Designing an antibody against a cupin domain

The target is a cupin type-2 domain-containing protein from Eubacteriales.

Target sequence: MLNRAKEQKTDIIEHLRGGEGTVIRKTLLAPGDSFGKFKMCAVLTLEPGCTIGEHAHMPDAEFCWLLEGELVIADGGAEHTVYPGDAWICGGGDSHYTKNCSDKNAVFLAIVTE

The binder is an antibody Fv, with its heavy chain (HC) and light chain (LC) each numbered sequentially.

Starting design: VH: QVQLVQSGAEVKKPGASVKVSCKASGYTFSTSVISWVRQAPGQGLEWMGVIYGSSSTTYAQKLQGRVTMTTDTSTSTAYMELRSLRSDDTAVYYCARQNRGALDVWGQGTTVTVSS VL: DIQMTQSPSSLSASVGDRVTITCRASEDVEKDLSWYQQKPGKAPKLLIYAASYLQTGVPSRFSGSGSGTDFTLTISSLQPEDFATYYCQQSYSRKTFGQGTKLEIK

The site spans the target's His15 to Glu20 loop, Gly53 to Pro59, and patches around Gly77 and Lys99. Nothing here has been made or tested, so all structures and binding effects are predictions. Each mutant is compared with the template, the best design so far.

1. What happens with histidine in place of HC Tyr52 and proline in place of HC Thr57? Predicted affinity is higher, and this mutant becomes the template. In CDR-H2, His52 still lies against the target's Gly53, Glu54 and Tyr97, but hydrogen-bonds to the Glu54 backbone instead of Gly18's. Position 57 only grazes Glu20 either way, though proline may stiffen the loop. Either mutation could be responsible.

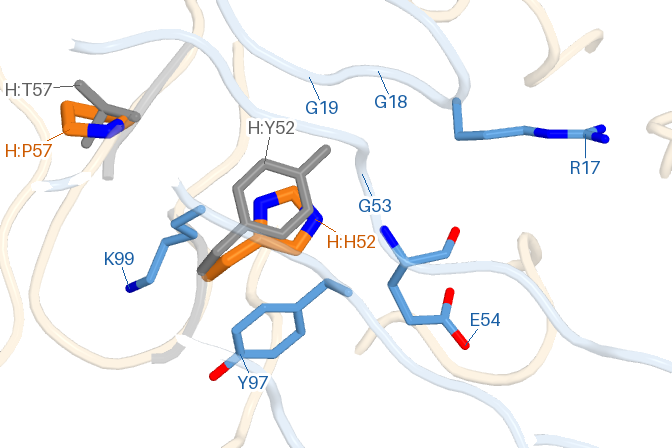
HC Tyr52 to histidine and Thr57 to proline near target Gly18, Glu54 and Tyr97, with old side chains gray, new ones orange and target residues blue. These views use one predicted model apiece and draw its polar contacts as dashes; the discussion ignores those that don't recur across predictions.

2. Does methionine in place of HC Leu103 matter? Predicted affinity is about the same, so the template stays. Neither hydrophobic side chain at this CDR-H3 position makes lasting contact with the target.

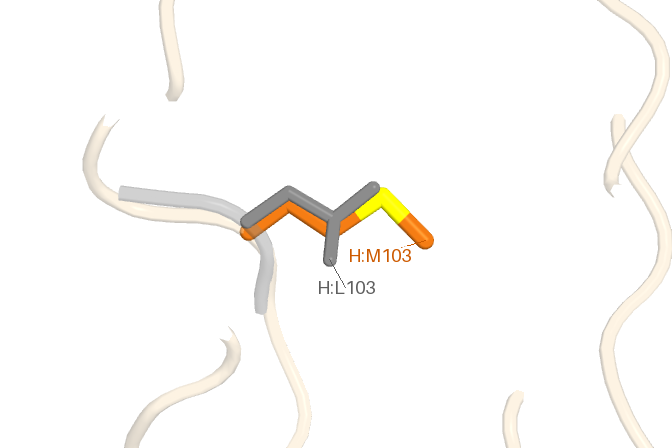
HC Leu103 to methionine, with no target residue close enough to draw.

3. What about asparagine in place of HC Thr28? Predicted affinity hardly moves, and threonine stays. The new amide in CDR-H1 hydrogen-bonds to the backbone of target Gly77, which threonine only brushes. A bond at the rim may gain little over bonding to water.

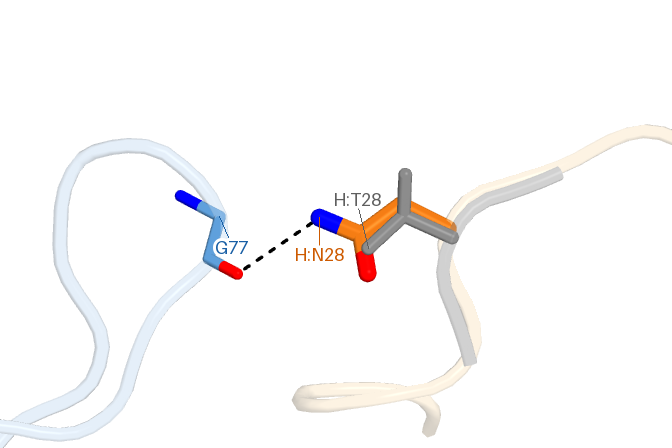
HC Thr28 to asparagine beside target Gly77.

4. How do leucine in place of HC Val33 and arginine in place of HC Ser55 fare? Predicted affinity is far lower, and neither is kept. Val33 rests against target Glu54 and Tyr97, and Ser55 hydrogen-bonds to Lys99, but the mutant cannot be placed reliably. Leucine may crowd its neighbours, or arginine may repel the lysine.

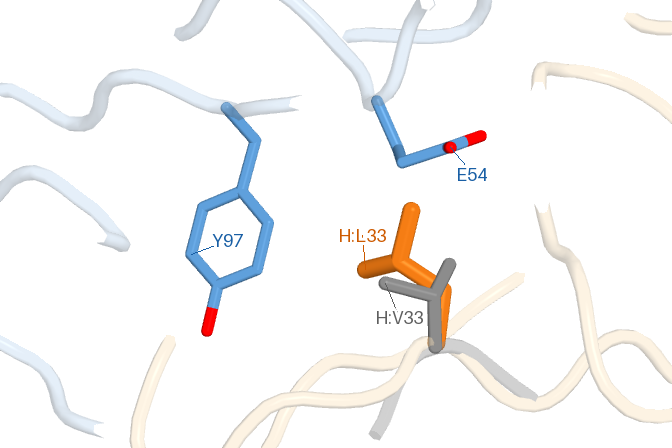
HC Val33 to leucine, overlaid on the template's pose, near target Glu54 and Tyr97.

5. What does alanine in place of LC Ser91 do? It gives higher predicted affinity and a new template. Both residues barely reach target Arg17 and Gly18. Further along CDR-L3, LC Ser93 gains a backbone hydrogen bond with Gly18 while LC Arg94 loses one with His15, suggesting that the loop settles differently.

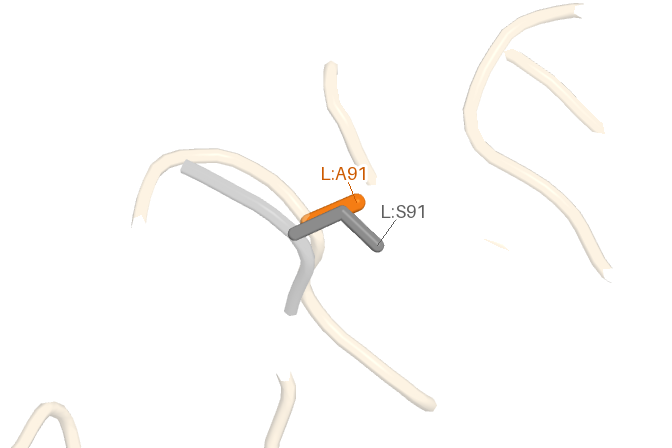
LC Ser91 to alanine, with no target residue near enough to show.

6. What follows from serine in place of HC Arg100 and phenylalanine in place of HC Gly101? Predicted affinity is much lower, so the template stands. The original CDR-H3 residues hydrogen-bond through their backbones to target Glu54, and Arg100 leans on Ala56 and Met58. The mutant has no dependable binding pose, perhaps from losing that packing or adding a bulky ring.

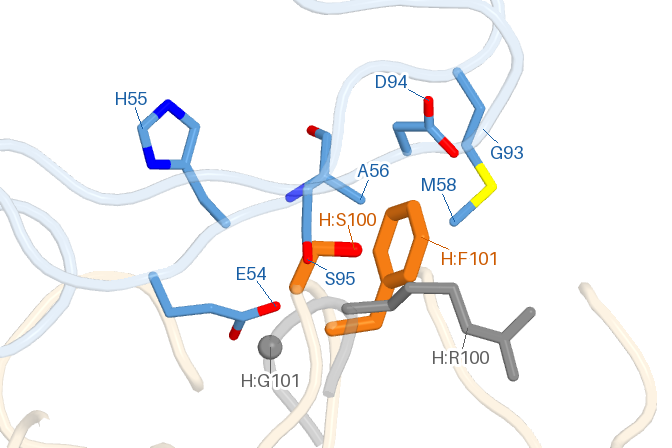
HC Arg100 to serine and Gly101 to phenylalanine, overlaid on the template's pose, near target Glu54, Ala56 and Met58.

7. Does valine in place of HC Thr31 make a difference? Predicted affinity is essentially unchanged, and the mutation is dropped. Similar in shape but lacking the hydroxyl, valine still touches target Gly77, Ala78 and Glu79. Contact with Ala74 and Tyr97 goes, as does HC Ser30's hydrogen bond to Gly77, so this edge appears forgiving.

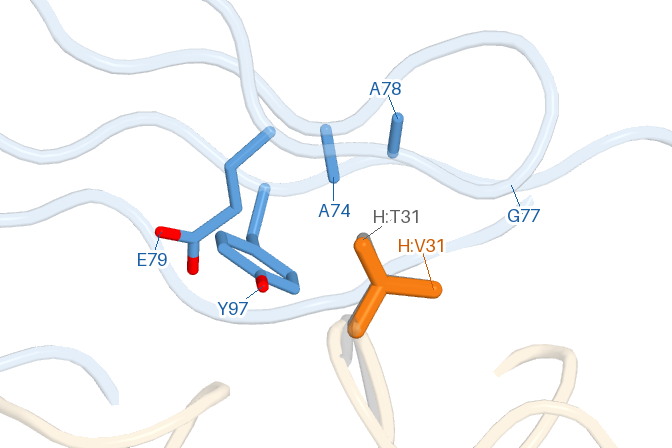
HC Thr31 to valine near target Ala74, Gly77, Ala78, Glu79 and Tyr97.

8. And aspartate in place of HC Ser55? Predicted affinity is lower, so serine stays. The hydrogen bond to target Lys99 becomes a salt bridge, but HC Thr58 stops packing against Glu20. Stripping water from the new charge, or disturbing the loop, may cost more than the bridge repays.

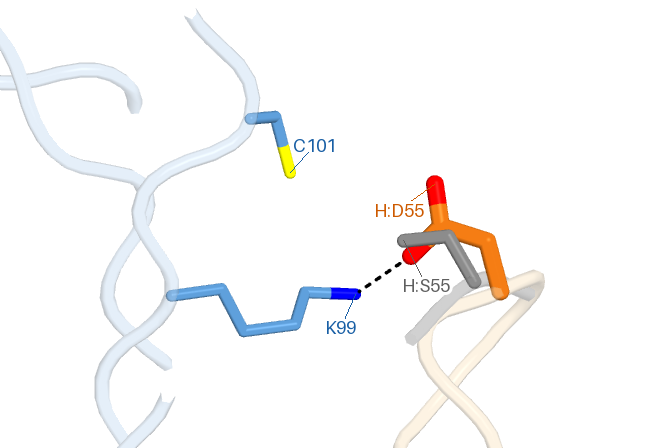
HC Ser55 to aspartate near target Lys99 and Cys101.

9. What comes of tyrosine in place of HC His52 and threonine in place of HC Ser56? This mutant has far lower predicted affinity and is set aside. Tyrosine hydrogen-bonds to the backbone of target Arg17 and Gly18, giving up the bonds to Glu54 and Lys99. Position 56 has only glancing contacts before and after, and LC Ser93 loses its bond to Gly18. The smaller histidine probably fits better, though threonine may share responsibility.

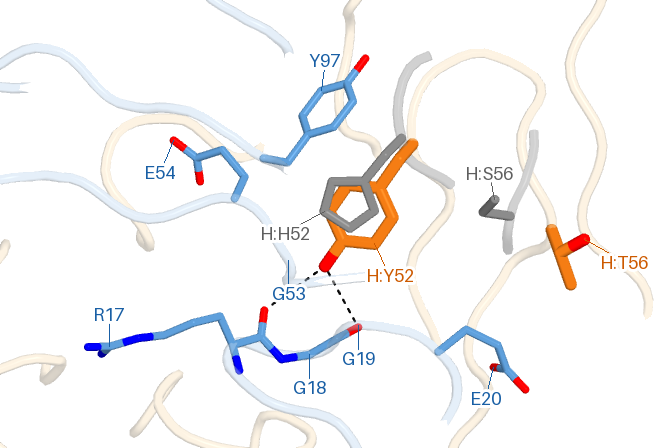
HC His52 to tyrosine and Ser56 to threonine near target Arg17, Gly18, Glu20 and Glu54.

10. What is the effect of glutamate in place of HC Gly101? Predicted affinity is far lower, and glycine remains. Its backbone bonds to target Glu54, whereas no trustworthy pose emerges with glutamate. Added bulk and a negative charge beside Glu54 are plausible causes.

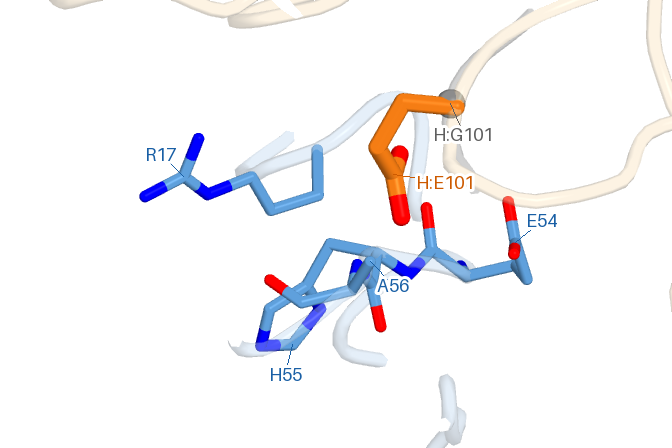
HC Gly101 to glutamate, overlaid on the template's pose, near target Arg17, Glu54 and His55.

11. How about glycine in place of LC Ser93? Predicted affinity is higher, making this the template. The backbone bond with target Gly18 persists, while HC Thr58 loses its hydrogen bond to Gly18 and LC Arg94 its bond to His15. These contacts do not explain the gain; glycine may simply relieve strain in the loop.

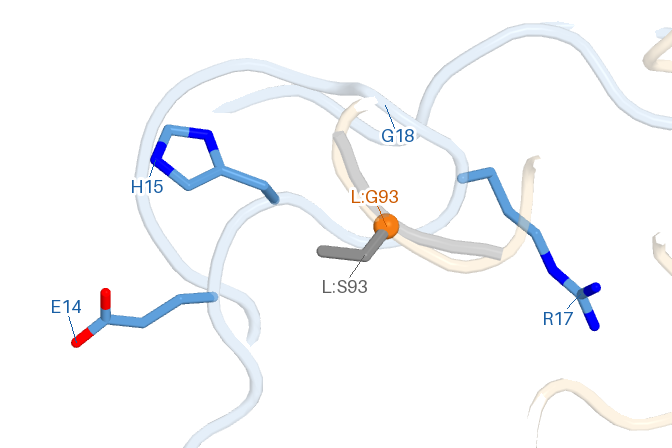
LC Ser93 to glycine near target His15, Arg17 and Gly18.

12. What do lysine in place of HC Val33 and histidine in place of HC Gly101 bring? They give much lower predicted affinity, and neither is carried forward. Both original residues contact target Glu54, and the mutant's position is uncertain. Lysine could in principle pair with that glutamate, but either larger residue may lack room.

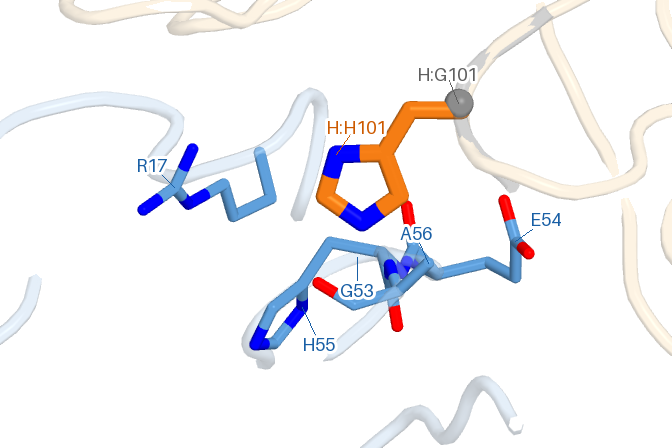
HC Gly101 to histidine, overlaid on the template's pose, near target Gly53, Glu54 and His55.

13. What happens now with serine in place of LC Ala91? Predicted affinity holds about level, and alanine stays. Contact with target Arg17 and Gly18 remains marginal. Alanine's earlier advantage may depend on its surroundings, since LC position 93 is now glycine.

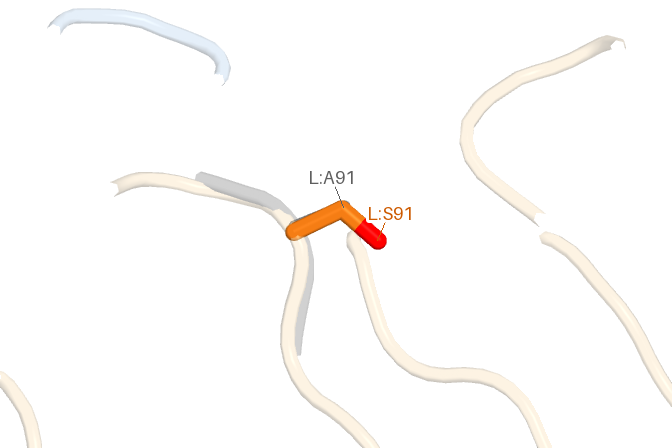
LC Ala91 to serine, with no target residue within drawing range.

14. Does alanine in place of HC Val33 change anything? Predicted affinity is lower, so valine is retained. Alanine still touches target Glu54 but no longer reaches Tyr97. HC Thr31 also loses Tyr97, and HC Thr58 its hydrogen bond to Gly19. Valine's branches seem to fill space that alanine leaves empty.

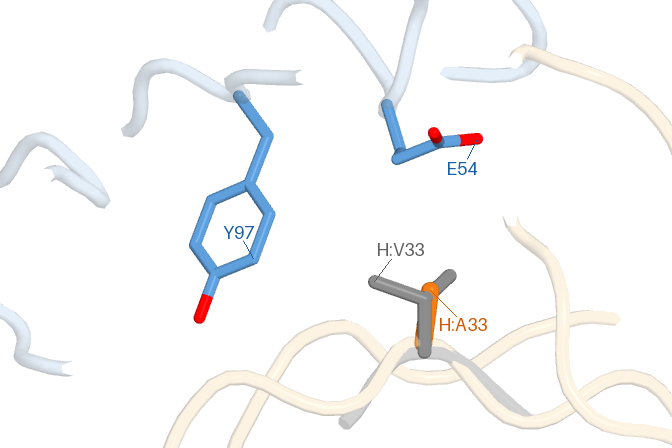
HC Val33 to alanine beside target Glu54 and Tyr97.

15. What results from lysine in place of HC Asn99 and asparagine in place of HC Gly101? The pair has lower predicted affinity and is not adopted. Position 99 only skims target Glu54 either way, while Asn101 keeps the backbone bond to Glu54 and adds contact with His55. A side chain can therefore fit at 101 in the model, and the contacts leave the decline unexplained.

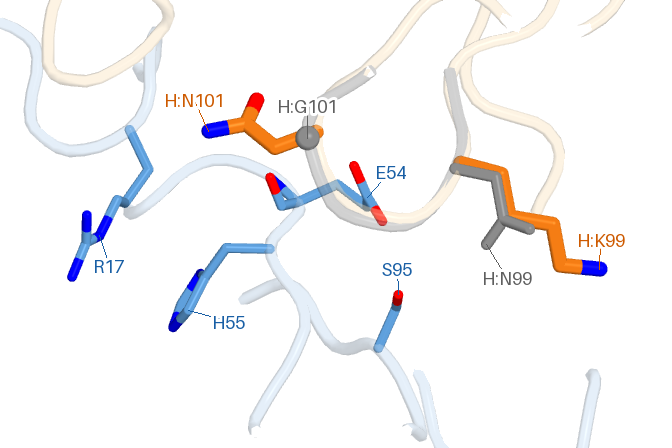
HC Asn99 to lysine and Gly101 to asparagine near target Glu54, His55 and Ser95.

The best design carries HC His52 and Pro57 with LC Ala91 and Gly93. Its modelled interface is confident, and its predicted affinity is far higher than the starting design's.

Final design: VH: QVQLVQSGAEVKKPGASVKVSCKASGYTFSTSVISWVRQAPGQGLEWMGVIHGSSSPTYAQKLQGRVTMTTDTSTSTAYMELRSLRSDDTAVYYCARQNRGALDVWGQGTTVTVSS VL: DIQMTQSPSSLSASVGDRVTITCRASEDVEKDLSWYQQKPGKAPKLLIYAASYLQTGVPSRFSGSGSGTDFTLTISSLQPEDFATYYCQQAYGRKTFGQGTKLEIK

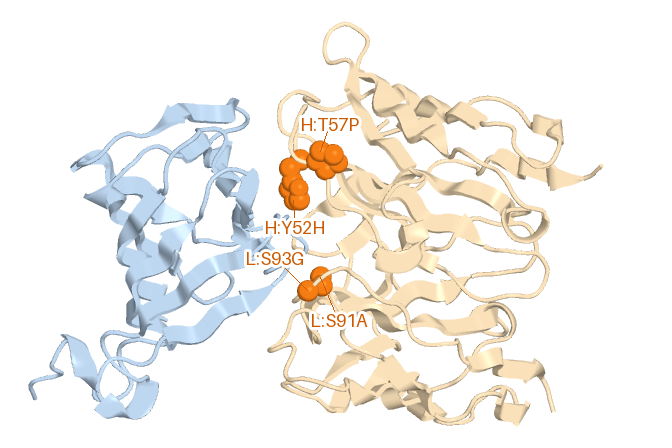
The final complex, with the target pale blue, the binder pale orange and side chains that differ from the start as orange spheres.

Against this target, the predictions favor a close fit around its Glu54 and Tyr97: a compact branched valine at HC 33, glycine at HC 101, and histidine at HC 52, the last tested only alongside other mutations. HC Gln98 and the Arg100 backbone add hydrogen bonds to Glu54. Target Lys99 is better met by a neutral serine at HC 55 than by aspartate.

The predictions also favor glycine at LC 93, whose backbone pairs with target Gly18. Other contacts are present but untested: LC Glu30 and Asp32 form salt bridges with Arg17, LC Tyr92 lies against Leu16 and Arg17, LC Tyr49 and Tyr53 meet Met58, and HC Thr58 hydrogen-bonds to Gly19 and Glu20. HC 28, 31 and 103 tolerate the conservative mutations tried. Avoid shrinking HC Val33 or putting an acid at HC 55 or 101, and be wary of extra bulk near Glu54.